Student: The target is an unannotated protein from an Actinomycetes bacterium: MEPLRWALMEASSLNIHQVSFTSSLANTAIDAAERELHVRYGPFAELPGLEASTFEPPTGVFLVATNSLGVVGGVGVRGITPHIGEVKRLWVHDEARRQGVASSLMSAVEEASCDLGFSMLVLETGPLQPEAVSLYHSLGFDQVDELPVSVSTHHEAIRFTKQIRA

The starting binder is a nanobody: QVQLQESGGGLVQAGGSLRLSCAASGNISNIVGMGWYRQAPGKERELVAGIKSSGTTVYADSVKGRFTISRDNAKNTVYLQMNSLKPEDTAVYYCAVLIDFGDVDLSLKLYWGQGTQVTVSS

Here is the predicted structure of the unmutated complex.
């Protein structure tokens, strides 16, 4: 059984791996993201607890990006309904920013979401994240006032949807 | 539209105790952490203590064993019990509250109180 699934990528030296959410590669990405949260917001910041099974086939997937320097990003999707996936945990290492890693991860998770049978992706981001908002627009997401499913985090969240094809 | 109301600061003799509190109100449905920072004149603001939504606590080395952070989830209030106070604890103490806005990309926001003065006299 192949534990990793290669997405076809044009990014130079970037590799994207489908991994178990509990694998050592996923833990490396999650730990790095948490360290950035601690630097940014203090050591009492924590990622919300998520069930590992929500990011495993057939109801979800988790992806990790690596380059010659190691783990440089991650993203997951979890099914909210059989046809709608929620994108979660997009993170790109500070030193890998502006190298197309976020775009590559989002393209790969979209392809994996089609394979899982999703026809729509949804996500929520913070109101003071202009670079993130620009990214989601550039990737073909549409900003909406309300999501077609309840994933409720905060009423001030900025919400996006994207129709995808299987 | 997050409001933080701090109380409990003041003047105290070395060796004494104070209890700070900070009540959060407004758009606070997704608080993921609360804490206290302090800033003495001419110094950078530094973490004193924090408490995660899970209940896990963290302390600056300079206050371990003397300060205790706690929270009342029903009141969205964080407390800092400060015992065995020293003159070097003199600072403005700031409440900090961390709110999750929908975290596809770790979109958190840190809110600050206006600060409360703690003065420890020798």

Where do they meet?

Tutor: All structures and binding outcomes here are computed predictions, with nothing measured experimentally. Numbering is sequential along each chain, not an antibody scheme.

The binder's CDR3 loop sets Val104 among target Val87, Leu123 and Tyr136, with backbone hydrogen bonds to target Arg89, Leu90 and Glu124. Binder Leu106 and Leu108 cover a patch including target Leu37, Tyr41 and Trp91. The binder's framework and CDR2 gather around a target loop bearing Pro43, Phe44 and Glu46.

Student: Binder Lys52 rests against target Phe44 and Glu46, and binder Phe101 against target Pro127, His154 and Glu156. Binder Gly33 and Gly102 only graze the surface. Gain, loss or no change from G33R/K52H/F101N/G102L?

Tutor: A large predicted loss, so the starting design remains the incumbent. No reliable pose emerges. Bulky replacements for the glycines may crowd the interface, but any of the four mutations could be responsible.

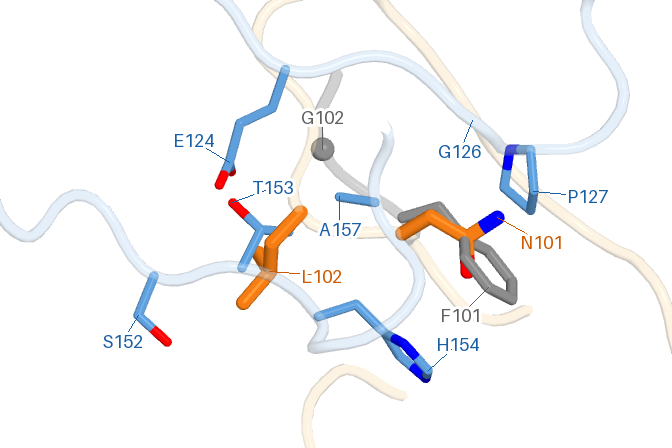
F101N/G102L on the earlier design's pose, with old side chains gray, new ones orange, and target residues, including Pro127 and His154, blue. In every panel, a dashed line is a polar contact in that particular model; the description keeps to bonds found in a majority of the models.

Student: Binder Asp105 hydrogen-bonds to target Thr125 and Tyr136, and binder Leu110 lies against target Phe44. Is D105E/L110R harmful or helpful?

Tutor: Very helpful, according to the prediction, and this variant becomes the incumbent. Glu105 keeps both bonds and also leans on target Tyr136, while Arg110 hydrogen-bonds to the backbone of target Tyr41. Elsewhere, binder Leu98 gains contact with target Phe44, though binder Asn27 loses bonds to target His154 and His155. The longer side chains may reach their partners more comfortably, but their contributions cannot be separated.

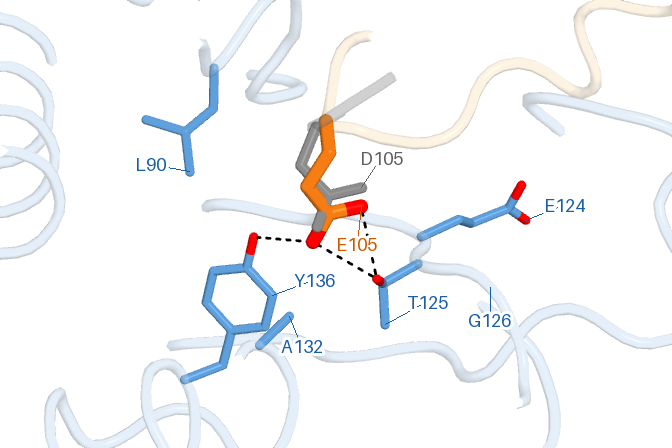
D105E beside target Thr125 and Tyr136.

Student: Binder Ile28 has no persistent contact, and binder Phe101 touches target His154. Binder Asp103 now touches target Thr125 and hydrogen-bonds to Gly126 and His154, while binder Ser107 skims target Leu37 and Tyr41. How is the thermodynamic favourability of binding affected by I28T/F101Q/D103Y/S107D?

Tutor: It is predicted to go up, and all four are carried forward. Tyr103 spreads over target Glu124, Thr125, Gly126, His154 and Ala157. Asp107 forms a salt bridge with target Arg40 and a hydrogen bond with Tyr41. The Gln101 backbone bonds to target His154, while Thr28 stays unengaged. Broader packing and charge pairing plausibly help, though no mutation is tested alone.

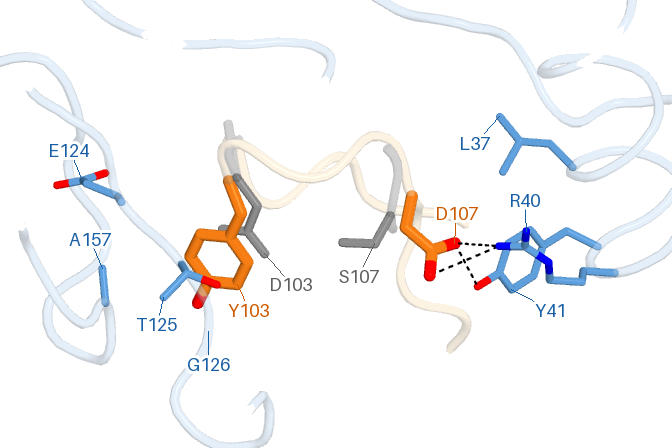
D103Y/S107D with target Arg40, Tyr41, Glu124 and Thr125.

Student: Binder Lys52 still meets target Phe44 and Glu46. Binder Arg110 now bonds to the backbone of target Arg40 and rests on Tyr41. Is K52T/R110S expected to be affinity-enhancing or affinity-reducing?

Tutor: Expected to be strongly reducing. The binder's placement becomes uncertain, perhaps because threonine and serine are too short to reach those partners.

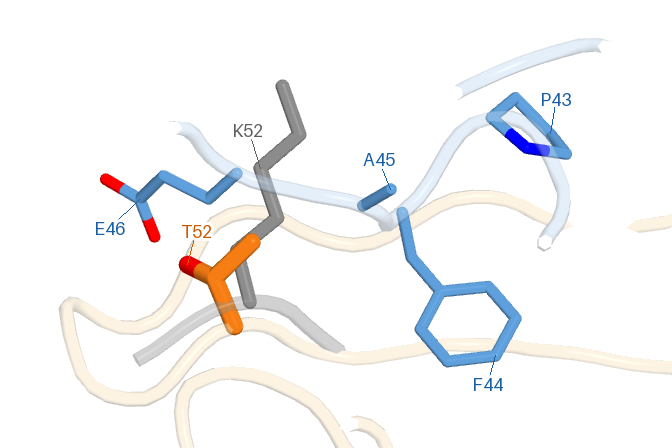
K52T on the earlier design's pose, near target Phe44 and Glu46.

Student: Binder Gly35 grazes target Phe44, and binder Ser53 hydrogen-bonds to target Glu46 through backbone and side chain. Will G35R/S53N let the binder engage the target more strongly?

Tutor: No, much less strongly, as modelled. Arg35 reaches target Phe44 and the Tyr41 backbone, but Asn53 hardly meets target Glu46. Binder Ser54 loses its bond there too, and binder Tyr37 and Leu98 come off target Phe44. Arginine may be making its contacts by displacing better ones.

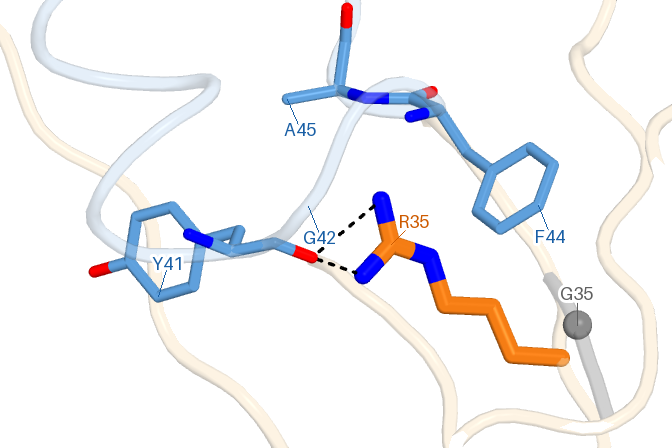
G35R beside target Tyr41 and Phe44.

Student: Binder Asp100 sits against target Pro48, and binder Lys52 against target Phe44 and Glu46. Gain, loss or no change from K52I/D100Q?

Tutor: A large computed loss, with no dependable structure. One possibility is that branched, neutral isoleucine cannot replace a flexible, positive lysine beside the target's glutamate.

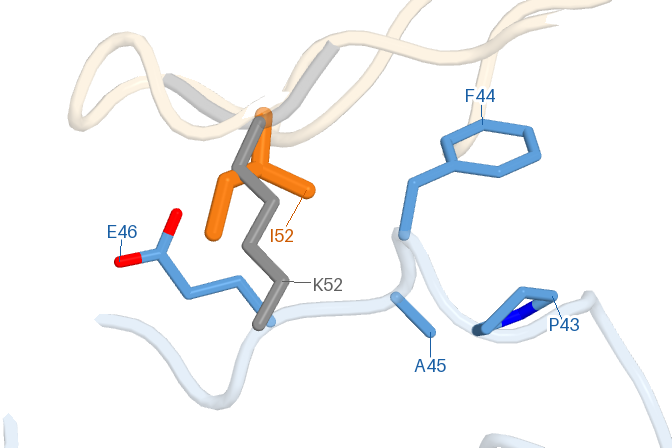
K52I on the earlier design's pose, near target Phe44 and Glu46.

Student: Binder Leu106 nestles against target Leu47, Arg89 and Trp91, pairing backbones with Leu90. Binder Leu108 touches target Tyr41 and bonds to it through its own backbone. Is L106K/L108K harmful or helpful?

Tutor: Very harmful, apparently, and the prediction settles on no trustworthy pose. Putting two charges into a largely hydrophobic patch probably strips them of water with little compensation.

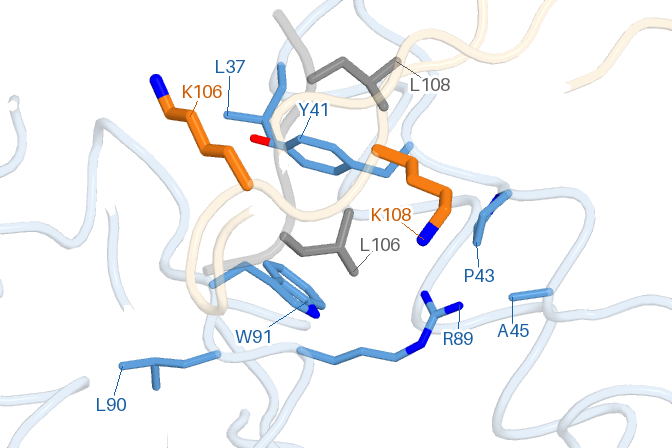
L106K/L108K with target Leu37, Tyr41 and Trp91.

Student: Binder Val32 skims target Phe44, Glu46 and Pro48. The backbones of binder Ser54 and Leu108 bond to target Glu46 and Tyr41 respectively, and binder Glu105 bonds to target Thr125 and Tyr136. How does V32F/S54Y/E105I/L108W affect the favourability of binding?

Tutor: It goes down sharply in the prediction, leaving the contacts unclear. Isoleucine cannot make glutamate's side-chain hydrogen bonds, and three new aromatic residues may not fit.

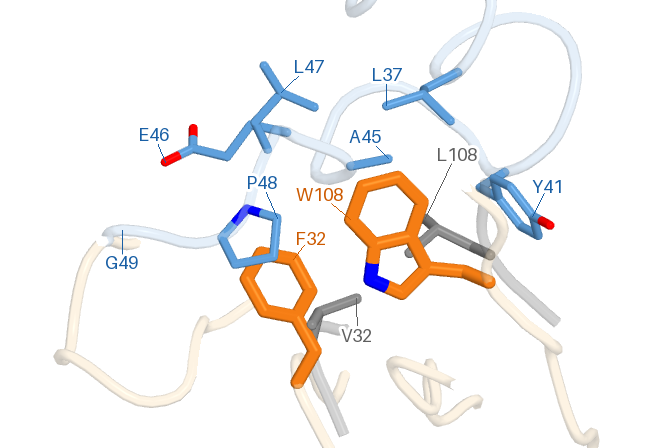
L108W/V32F with target Leu37, Tyr41, Glu46 and Pro48.

Student: Binder Met34 only brushes target Phe44, whereas binder Lys52 lies along it and target Glu46. Is M34I/K52R expected to enhance or reduce affinity?

Tutor: Expected to reduce it. Ile34 remains marginal, while Arg52 keeps lysine's partners and adds hydrogen bonds to target His38 and the Pro43 backbone. These contacts do not explain the decline.

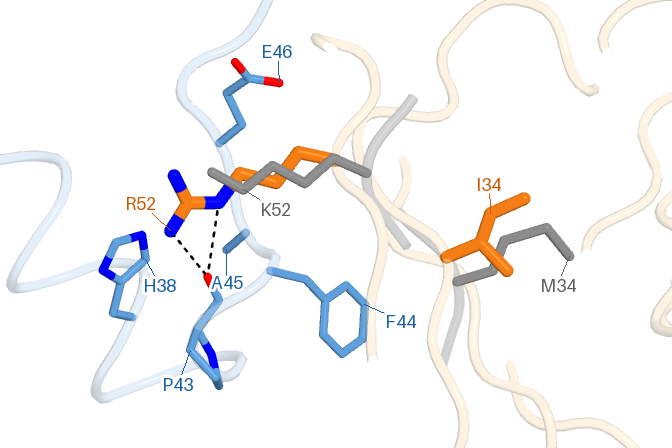
K52R/M34I near target His38, Pro43, Phe44 and Glu46.

Student: Binder Asp100 meets target Pro48, and binder Tyr103 covers target Glu124 through Gly126, His154 and Ala157. Will D100Y/Y103L let the binder engage more strongly?

Tutor: No, predicted binding is far weaker, with no convincing pose. Tyrosine may be too bulky at position 100, or leucine may suit the partly polar surroundings of 103 poorly.

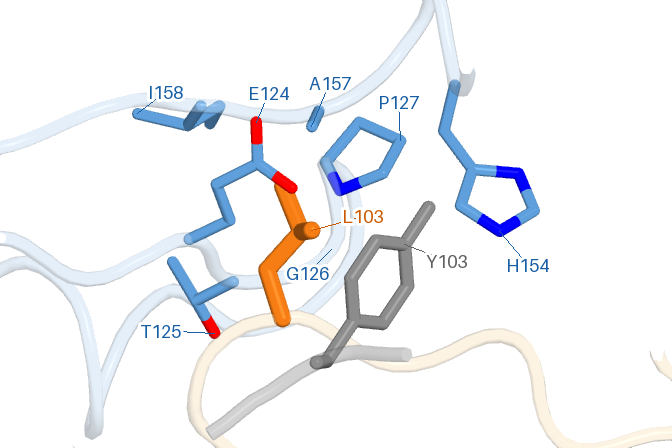
Y103L on the earlier design's pose, near target Glu124, Thr125 and His154.

Student: Binder Asn27 grazes target His154, and binder Gly35 and Ile51 graze target Phe44. Binder Asp107 pairs with target Arg40 and Tyr41. Gain, loss or no change from N27Y/G35D/I51T/D107G?

Tutor: A large predicted loss, and the binder cannot be placed reliably. Glycine gives up the salt bridge and may loosen CDR3, while Asp35 would put a charge near target Phe44. The cause remains open.

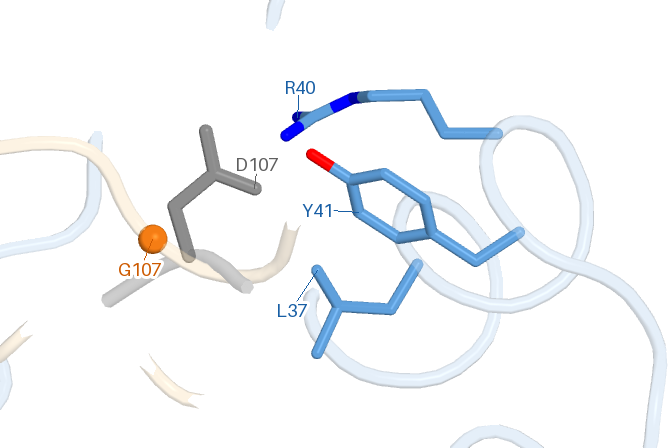
D107G on the earlier design's pose, near target Leu37, Arg40 and Tyr41.

Student: Binder Gly33 and Gly35 lie at the edge of target Phe44. Binder Asp107 holds target Arg40 and, like binder Leu108, touches target Tyr41. Is G33L/G35I/D107A/L108F harmful or helpful?

Tutor: Predicted to be very harmful, with no clear arrangement. Larger side chains may overfill the space around target Phe44 and Tyr41, and alanine cannot keep the salt bridge.

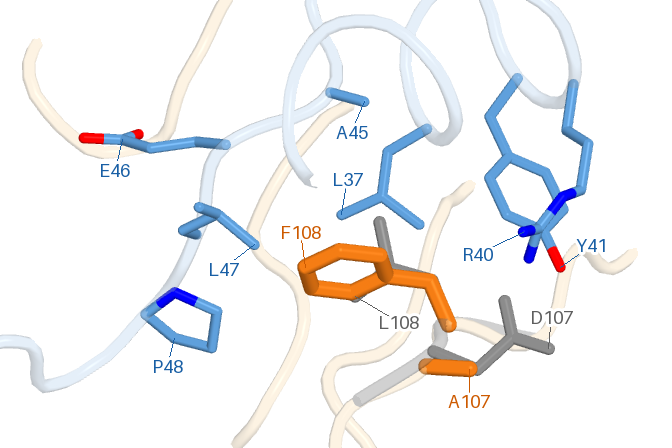
L108F/D107A on the earlier design's pose, near target Leu37, Arg40 and Tyr41.

Student: Binder Tyr103 spans the target surface around Thr125 and His154, and binder Asp107 bonds to target Arg40 and Tyr41. How is the favourability of binding affected by Y103N/D107T?

Tutor: It is predicted to be about unaffected, so the incumbent stays. Asn103 retains only target Thr125, Thr107 makes just glancing contacts, and the backbone of binder Leu106 gains a bond to target Arg40. That bond may compensate, but neither the ring nor the salt bridge seems indispensable.

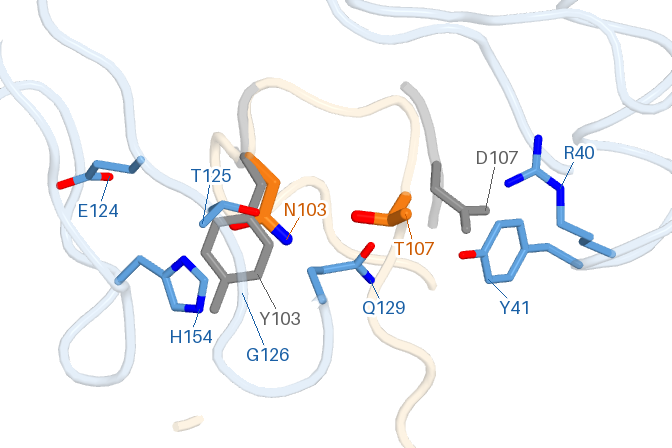
Y103N/D107T with target Arg40, Tyr41 and Thr125.

Student: Binder Tyr103 covers that same surface, while binder Arg110 holds the backbone of target Arg40 and leans on Tyr41. Is Y103D/R110L expected to be affinity-enhancing or affinity-reducing?

Tutor: Expected to be greatly reducing. Asp103 touches target Thr125 and bonds to His154, while Leu110 touches target Tyr41 without arginine's hydrogen bond. Since an earlier incumbent carries Asp103, losing Arg110 is the likelier cause, though that is an inference.

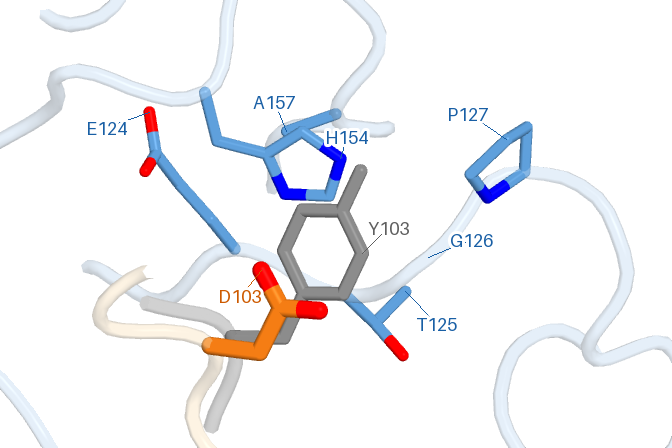
Y103D beside target Glu124, Thr125 and His154.

Student: Binder Val104 sits among target Val87, Lys88, Leu123 and Tyr136, held by backbone hydrogen bonds. Binder Lys52 adjoins target Phe44 and Glu46. Will K52I/V104D let the binder engage more strongly?

Tutor: No, far less strongly by prediction, and without a credible pose. Burying aspartate in a mostly hydrophobic pocket is probably costly, but K52I also appears in another poor variant and may share the blame.

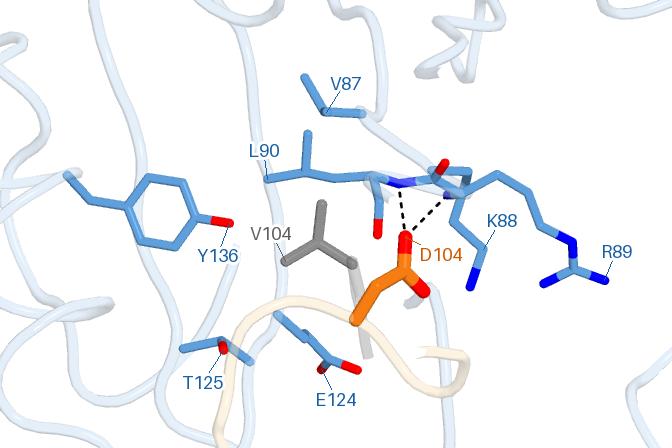
V104D with target Val87, Lys88, Glu124 and Tyr136.

Student: Binder Val32 only skirts target Phe44, Glu46 and Pro48, while binder Leu106 contacts target Leu47 and Arg89 through Trp91. Gain, loss or no change from V32N/L106I?

Tutor: A predicted gain, giving a new incumbent. Asn32 rests on target Glu46 and hydrogen-bonds to its backbone. Ile106 keeps leucine's contacts and adds target Leu37. The polar bond, a snugger hydrophobic fit, or both could account for it.

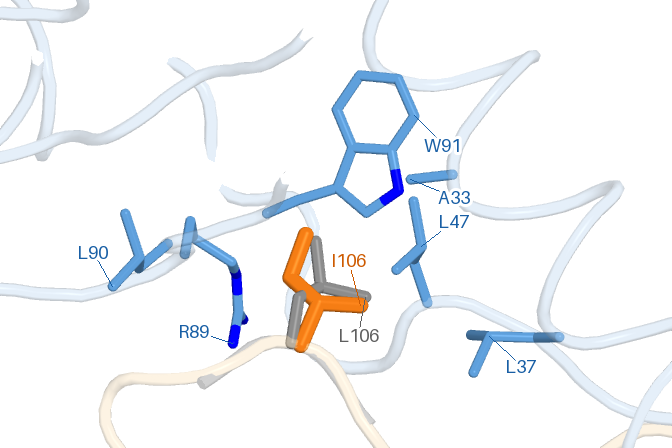
L106I among target Leu37, Leu47, Arg89 and Trp91.

Student: Which design is best overall?

Tutor: The one carrying I28T/V32N/F101Q/D103Y/D105E/L106I/S107D/L110R, which has a confidently modelled interface and is predicted to bind far better than the start: QVQLQESGGGLVQAGGSLRLSCAASGNTSNINGMGWYRQAPGKERELVAGIKSSGTTVYADSVKGRFTISRDNAKNTVYLQMNSLKPEDTAVYYCAVLIDQGYVEIDLKRYWGQGTQVTVSS

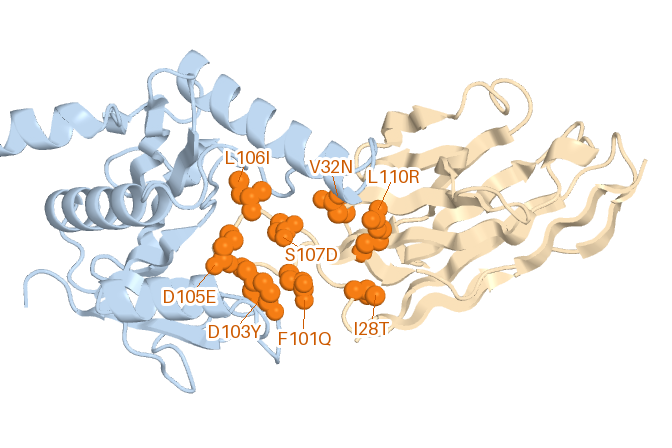
The whole final complex, with the target pale blue, the binder pale orange, and side chains that differ from the start as orange spheres.

Student: What does this target want from a binder?

Tutor: The predictions favour a CDR3 anchored by backbone hydrogen bonds and aliphatic side chains: valine at 104, isoleucine or leucine at 106, and leucine at 108. Alongside them, they favour long polar residues, with Glu105 reaching target Thr125 and Tyr136, and Arg110 reaching the target backbone near Arg40. Binder Tyr103 and Asp107 fit well, although asparagine and threonine together do about equally.

Around target Phe44, they favour preserving the packing of binder Tyr37, Leu47, Val58 and Leu98. They also favour lysine at binder position 52, with small hydrogen-bonding residues, Asn32 and Ser53, facing target Glu46.

Because the mutations come in groups, each single-position lesson is tentative. Still, the predictions argue against charges at binder positions 104, 106 and 108, aromatics at 108, side chains in place of Gly33 and Gly35, and replacing Lys52 or Arg110.